# Side-chain preferences of a minibinder for an ArsR-type helix-turn-helix protein

A lone histidine stands among the alanines and leucines of a largely helical binding site on the target, an HTH arsR-type domain-containing protein. Its ring offers both a flat packing surface and polar edges to the binder, a helical protein of 90 residues. All structures and binding outcomes described here are computed predictions, with no measured affinities behind them.

Target sequence: MAQQDRLEAMALEAHAEAAESFLRSIANRYRLMALCLLVEGEIPAGELSRRLGISQSNLSRRLGMLRDEGLVATRREATTIYDAIASERVRTILQTLHGMFCTNAG

Starting binder sequence: MFDEAFDEVMAELLKGLTEAQRAFLRENRENFKQFIRQLNDFVSGKVDEVMKEVEGESPERRRRAFKAIIRILIRAALRVVKVIVDGESD

This is the structural model for those sequences.
Amino acid sequence: MAQQDRLEAMALEAHAEAAESFLRSIANRYRLMALCLLVEGEIPAGELSRRLGISQSNLSRRLGMLRDEGLVATRREATTIYDAIASERVRTILQTLHGMFCTNAG
Amino acid sequence: MFDEAFDEVMAELLKGLTEAQRAFLRENRENFKQFIRQLNDFVSGKVDEVMKEVEGESPERRRRAFKAIIRILIRAALRVVKVIVDGESD
Repeated sequence: MAQQDRLEAMALEAHAEAAESFLRSIANRYRLMALCLLVEGEIPAGELSRRLGISQSNLSRRLGMLRDEGLVATRREATTIYDAIASERVRTILQTLHGMFCTNAG
Repeated sequence: MFDEAFDEVMAELLKGLTEAQRAFLRENRENFKQFIRQLNDFVSGKVDEVMKEVEGESPERRRRAFKAIIRILIRAALRVVKVIVDGESD
């Protein structure tokens, strides 16, 4: 009885770790700011780094975590690399977060 | 099931927050609740294999497991709330 409950909790906790990893990846000022900008639409990588006030190499490393979690993807069109939210599922989640972030700015 | 689990866990975890953090969550309760709901839906596909093991369990055991997942999600999401409220980062 108690042992089986523990095993079920451990299995569910292991899958909830993916959600915890996702949330840890966005619990950073620069990563949150990047996501806030990208929710509105895709942005050329050079412009994103300029708006965040960090180098493109610094941005690339920070976005690596977001790409590993499936939140951000890159798209190439001609000579321009764009950063974008990876999917509509992810965008919907981040739009809710964006609403909280924007309303707290007052 | 979700609304009940969310309300119970929030009442538990708000006690450990600063007044500024609690004020933010009061002002944004519905958005935060929706965020947790969406996050839970987002990870549900990743838990399908584990949920097969509990599929035959009683409704009460499944409800308990669900509440445990909601607690983990909310506790983790409070890290994001702290960044928003306090401006702290890693």

In the starting model, binder helix 2 runs from target M100, past I93 and F22, to that histidine, H15. Binder helix 3 meets target D5 and E8 at one end and target A27, L32 and F101 at the other. Each step makes one or two substitutions in the parent, the best binder so far, and they are carried forward only if predicted binding improves.

## The histidine and the length of helix 3

The first step, V47M/V83A, is predicted to leave binding about the same. Binder V47 rests against target H15, which the methionine only grazes, while binder V43 picks up target H15 and A18. Alanine at position 83 keeps target A27 but no longer reaches L32, a loss the design appears to tolerate.

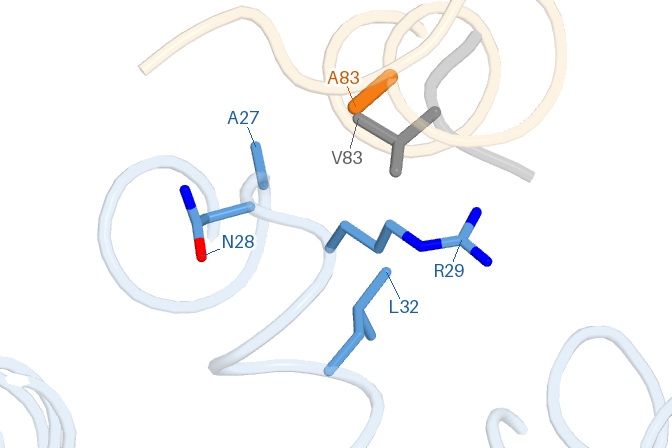
V83A beside target A27, N28, R29 and L32, with the old side chain gray, the new one orange and target residues blue. Only one of the repeated predictions is pictured each time, with dashes for its possible hydrogen bonds; the description keeps to bonds found in a majority of the models.

M51L/R61K also makes little difference to predicted binding. The leucine reaches target H15, where the methionine had no lasting contact. The lysine gives up the arginine's salt bridges to target D5 and E8, so either those bridges contribute little or the new packing offsets them.

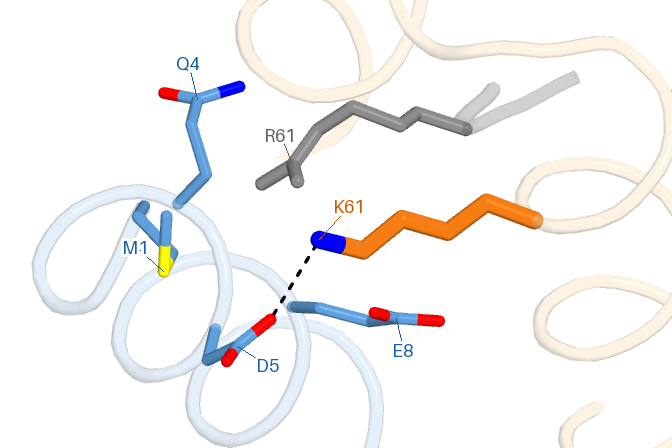
R61K near target Q4, D5 and E8.

With V47T/I69D, modelled binding holds level. Threonine loses the valine's contact with target H15, and the aspartate only brushes target L12 and H15. A buried carboxylate is usually costly, so its acceptance suggests that binder position 69 is not tightly enclosed.

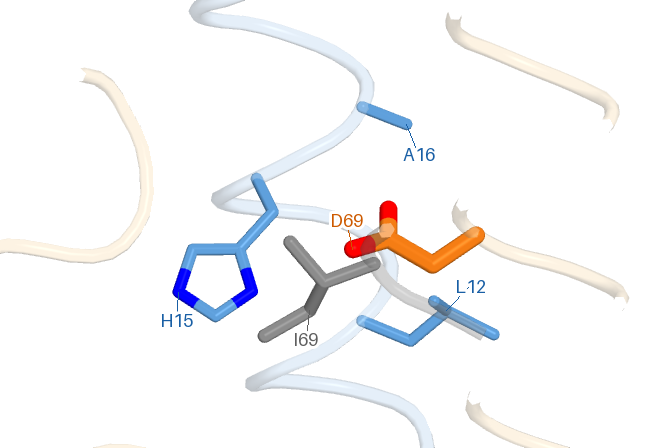
I69D with target L12, H15 and A16.

R61D, a charge reversal made alone, has no appreciable effect on predicted binding. The arginine's packing against target Q4 and its salt bridges to D5 and E8 all disappear. These ion pairs seem dispensable, perhaps because water competes well for charged groups at the edge of an interface.

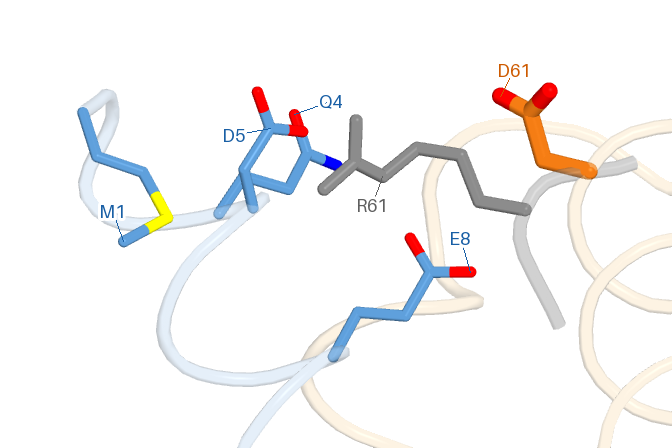
R61D alongside target Q4, D5 and E8.

The L73Y/V80I variant is expected to bind much as the parent does. Tyrosine settles against target A19, which the leucine scarcely reached, and isoleucine adds target L97 to the valine's partners I26, A27 and L32. The extra nonpolar contact brings no net gain, and elsewhere binder R79 loses its salt bridge to target E20.

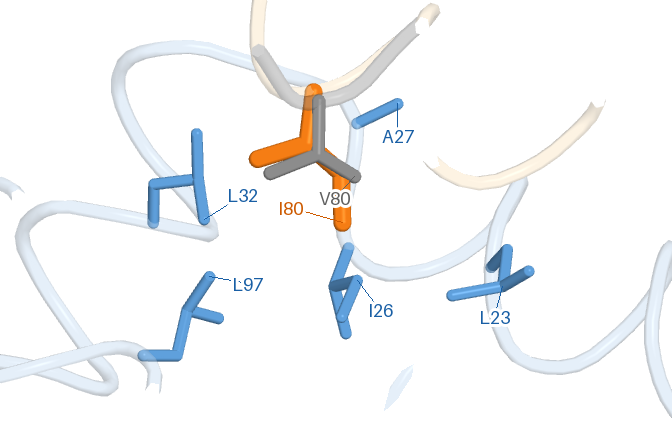
V80I among target I26, A27, L32 and L97.

At the binder's C terminus, D90H is neutral for predicted binding. The aspartate has no stable partner, and the histidine makes only glancing contact with target N28. Salt bridges from binder R61 and R79 to target E8 and E20, respectively, lapse without evident cost.

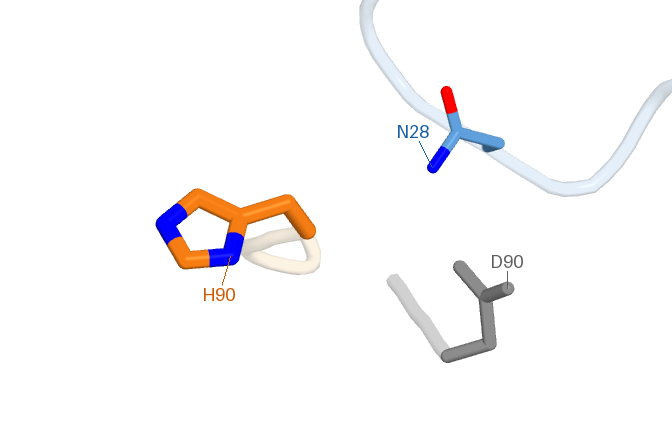
D90H near target N28, with the old binder laid onto the new pose.

E53A/I72F is predicted to boost binding. Where binder I72 met only target A16, the phenylalanine spreads across L12, H15 and A16. Alanine at position 53 just skims target M10, but it removes a negative charge from the end of helix 2 near the target's acidic N-terminal stretch. Broader packing and reduced repulsion are both plausible causes, and this step cannot separate them. Both substitutions pass into the new parent.

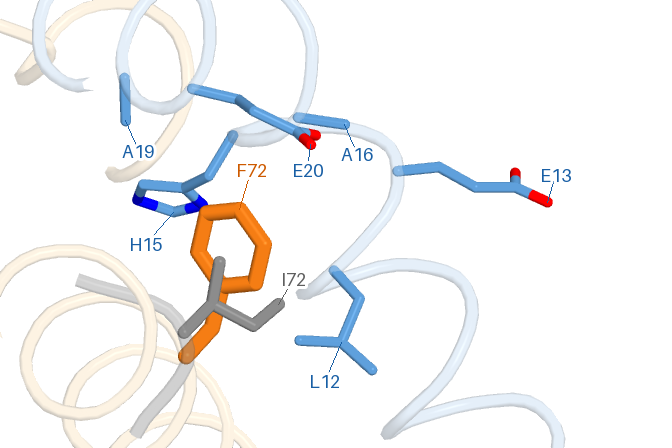
I72F with target L12, H15, A16 and their neighbours.

## The target's C-terminal helix and the patch around A27

K46R/I84R is predicted to diminish binding. Binder position 46 lies against target A14 with either side chain. R84 keeps the isoleucine's contact with target F101 and adds a hydrogen bond to its backbone, but neighbouring binder V83 loses target N28 and L32. A charged group may unsettle this mostly nonpolar corner, although neither substitution is tested alone.

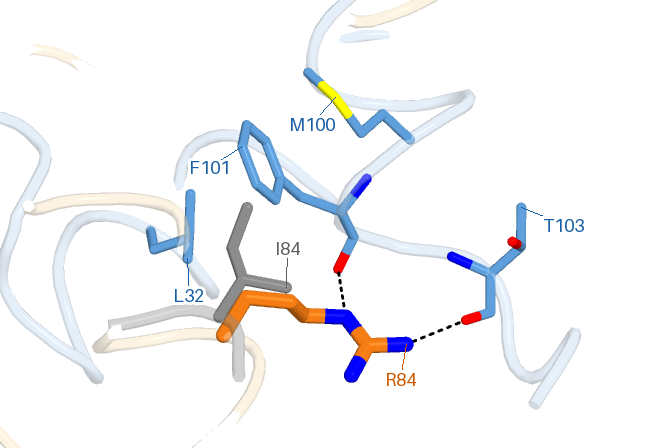
I84R beside target L32, M100, F101 and T103.

Predicted binding is also diminished by Q38P/V80I. Proline retains contact with target I93 but loses the glutamine's hydrogen bond to T96, while I80 holds target I26 and L32 and lets go of A27. Since V80I was tolerated in an earlier pairing, suspicion falls on the proline, which lacks a backbone amide hydrogen and may distort helix 2. Consistent with this, binder Q34 parts from target T96, and binder F35 from target M100.

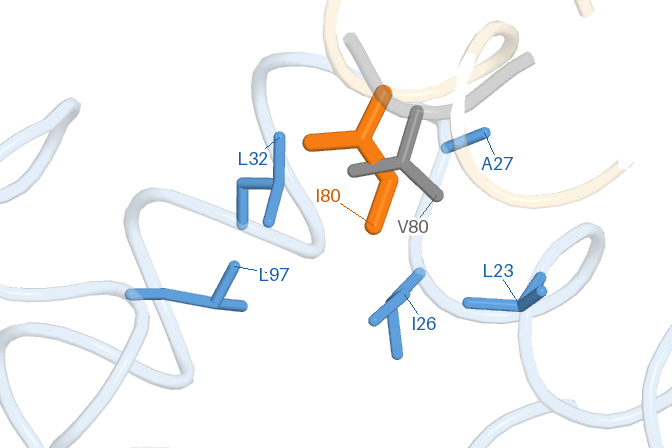
V80I with target L23, I26, A27, L32 and L97.

F42Y/R61N leaves computed binding essentially unchanged. The tyrosine stays against target R89 and adds I93, though the backbone hydrogen bond to R89 is lost. Asparagine abandons target Q3 and L7, the arginine's partners in this parent, which again suggests that binder position 61 matters little.

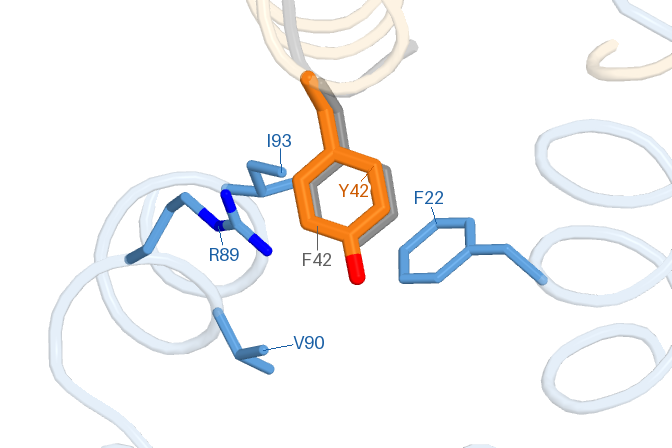
F42Y among target F22, R89, V90 and I93.

On its own, V83H is predicted to diminish binding. The valine fits against target A27, N28 and L32, but the histidine variant cannot be placed reliably, so its contacts are unknown. Given that alanine was tolerated, a reasonable inference is that the ring is too large or too polar for this spot.

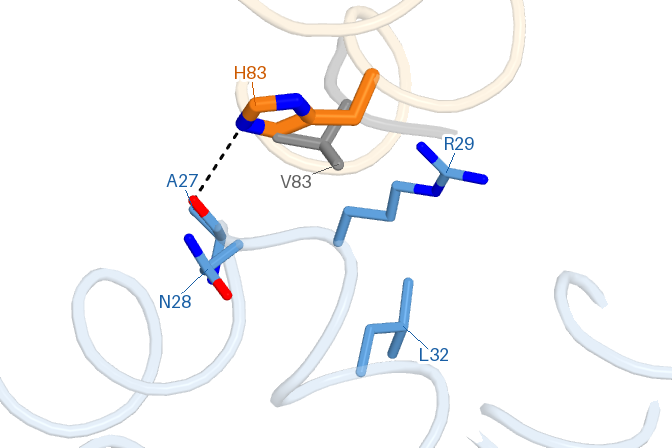
V83H with target A27, N28, R29 and L32.

The next step, L14E/A77G, diminishes predicted binding. Position 14, in binder helix 1, has no persistent target contact in either form. Glycine at 77 removes the methyl group that lay against target L23, and binder F35, L39 and V80 lose target F22, I93 and L32, respectively. Either substitution could loosen the binder's fold, one by charging a nonpolar position and the other by making a helix more flexible.

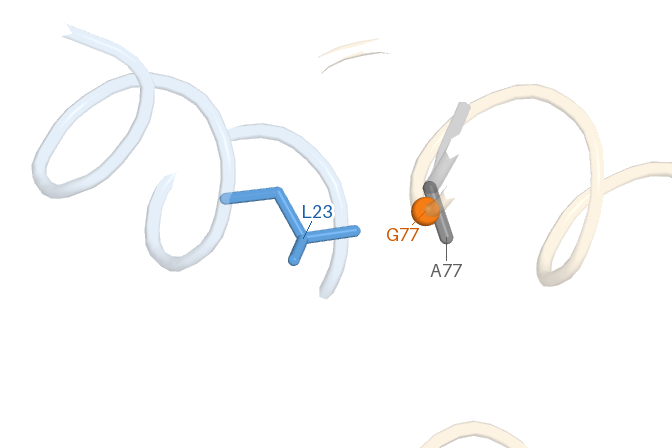
A77G beside target L23.

For F32W/E88Y, the prediction is no real change in binding. Tryptophan leans on target M100 just as phenylalanine does, and its larger ring finds no further partner. In the binder's tail, tyrosine loses the glutamate's faint contact with target R29.

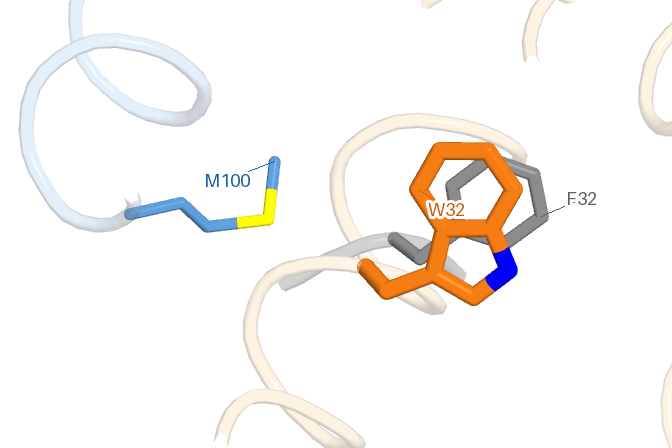
F32W beside target M100.

## The target's N-terminal helix

L73I is expected to neither boost nor diminish binding. The leucine lightly touches target H15, A19 and L23, whereas its branched isomer sits more firmly on H15 alone. This looks like an even exchange of nonpolar contact.

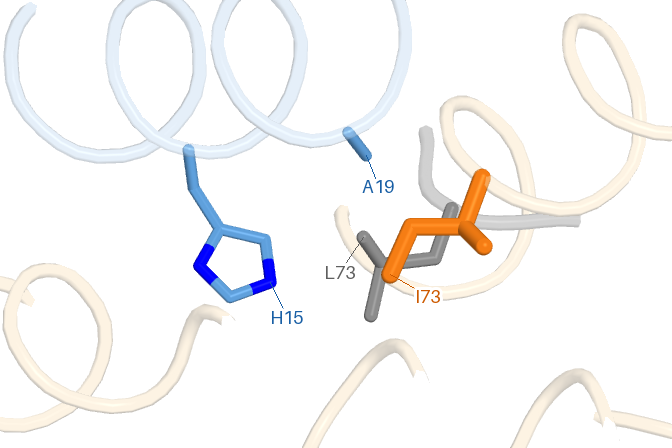
L73I with target H15 and A19.

Together, the substitutions V43F/A76G are predicted to boost binding. Binder V43 contacts target H15, A18 and A19, and the phenylalanine shifts this footprint to A18, A19 and F22, while binder K46 takes up target H15. The small target alanines plausibly leave room for a ring to reach an aromatic partner. Position 76 remains in marginal contact with target L23, so the contacts point toward F43, but a contribution from the glycine cannot be excluded. Both are carried forward.

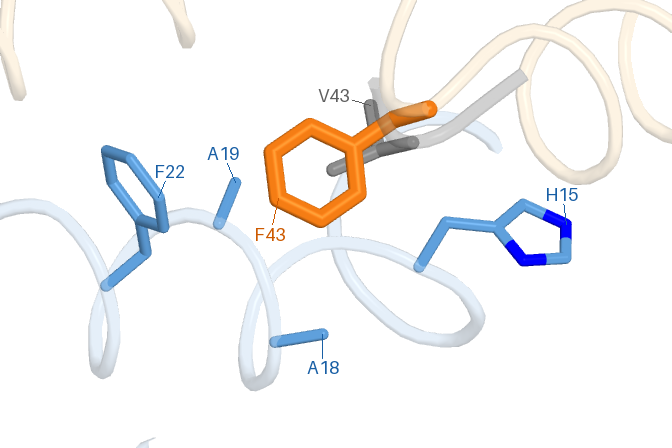
V43F among target H15, A18, A19 and F22.

E57A is predicted to boost binding by a large margin, and it joins the parent. Neither side chain at this binder loop position holds a steady contact in this comparison, so direct contacts do not explain the result. Elsewhere, binder A53 gains target E8 and binder K46 gains target A14, while binder F72 loses target L12. Removing a carboxylate may ease repulsion from target D5 and E8, although any such effect must be local, since aspartate was tolerated at binder position 61.

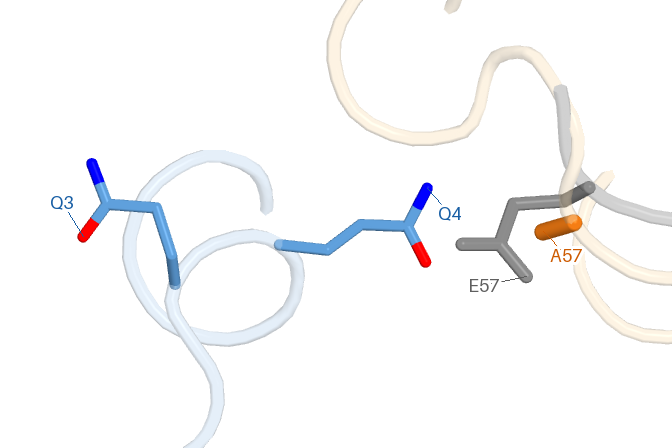
E57A near target Q3 and Q4.

After V50I/F72I, predicted binding stays where it was. I50 adds target H15 to the valine's contacts with A11 and L12, and I72 touches H15 as well as A16, the phenylalanine's partner. Restoring the original isoleucine carries no net cost here, which cautions against crediting the earlier E53A/I72F gain to the ring alone.

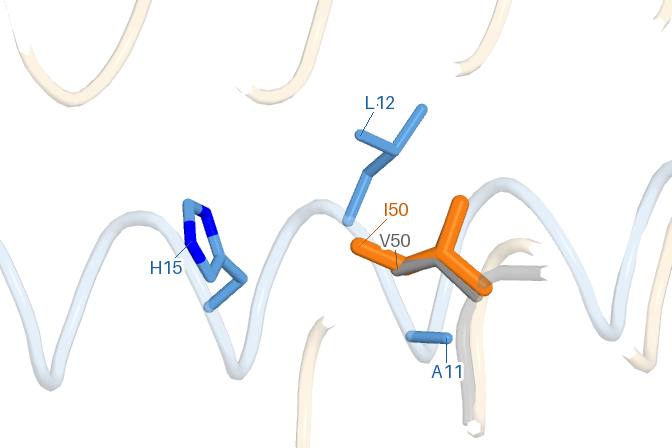
V50I with target A11, L12 and H15.

F72I/G76N likewise matches the parent in modelled binding. I72 again meets target H15 and A16, and the asparagine reaches target E20 and L23, where glycine offered almost nothing. Binder F42 meanwhile loses target V90. Neither an aromatic residue at 72 nor glycine at 76 appears essential.

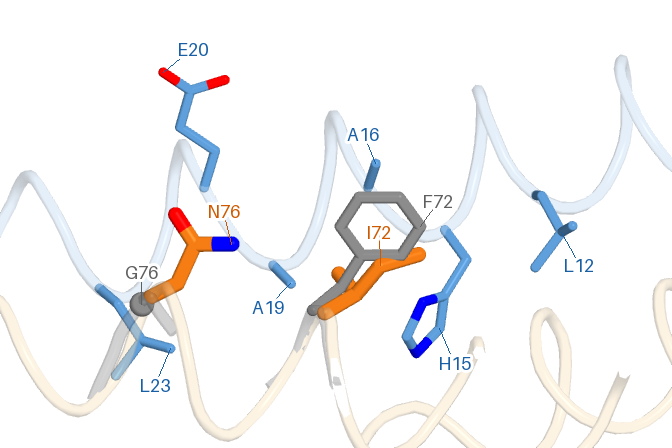
F72I/G76N with target H15, A16, E20, L23 and nearby residues.

## The polar contact at target T96

Q38A/A65V has little effect on predicted binding. Alanine keeps target I93 but gives up the glutamine's contact with T92 and its hydrogen bond to T96, while V65 only grazes target E8. The hydrogen bond therefore seems expendable, supporting the inference that Q38P/V80I suffered from proline's effect on the helix.

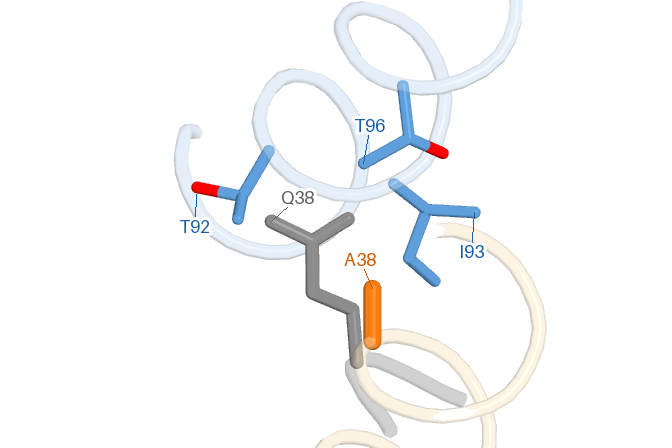
Q38A beside target T92, I93 and T96.

## The interface as a whole

The best design of the series carries V43F/E53A/E57A/I72F/A76G. It is predicted to bind far better than the starting binder, and its interface is modelled with confidence.

Final binder sequence: MFDEAFDEVMAELLKGLTEAQRAFLRENRENFKQFIRQLNDFFSGKVDEVMKAVEGASPERRRRAFKAIIRFLIRGALRVVKVIVDGESD

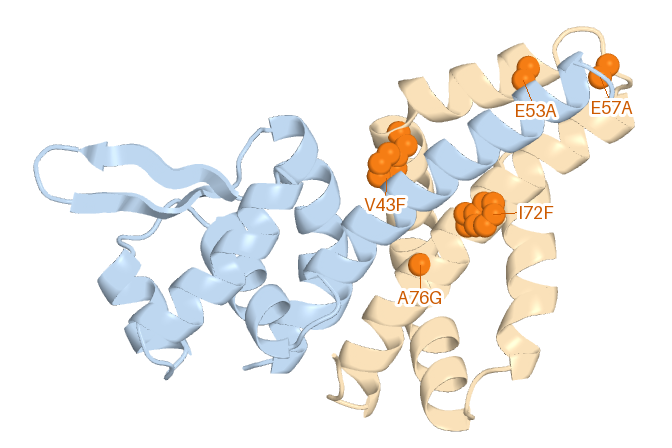
The final complex, with the target pale blue, the binder pale orange and side chains that differ from the start as orange spheres.

The predictions favor a continuous nonpolar face on binder helix 2. F35, L39, F42 and F43 cover a target surface built around F22, L23, I93 and L97, although the roles of F35 and L39 rest on contacts alone. Position 42 accepts phenylalanine or tyrosine, and phenylalanine at 43, introduced together with G76, suits the space over target A18 and A19. On helix 3, aliphatic side chains at 80, 83 and 84 meet target I26, A27, L32 and F101, with 83 best kept small. Around target H15 the requirements are looser, and binder positions 50, 72 and 73 each accept more than one hydrophobic residue.

Near the target's acidic N-terminal stretch, the predictions favor alanine over glutamate at binder position 57, the clearest single effect in the series, and possibly at 53. They place little value on the salt bridges of binder R61 or the hydrogen bond of binder Q38. They disfavor histidine at 83 and, with the uncertainty that attends paired substitutions, proline at 38, arginine at 84, and glutamate at 14 combined with glycine at 77.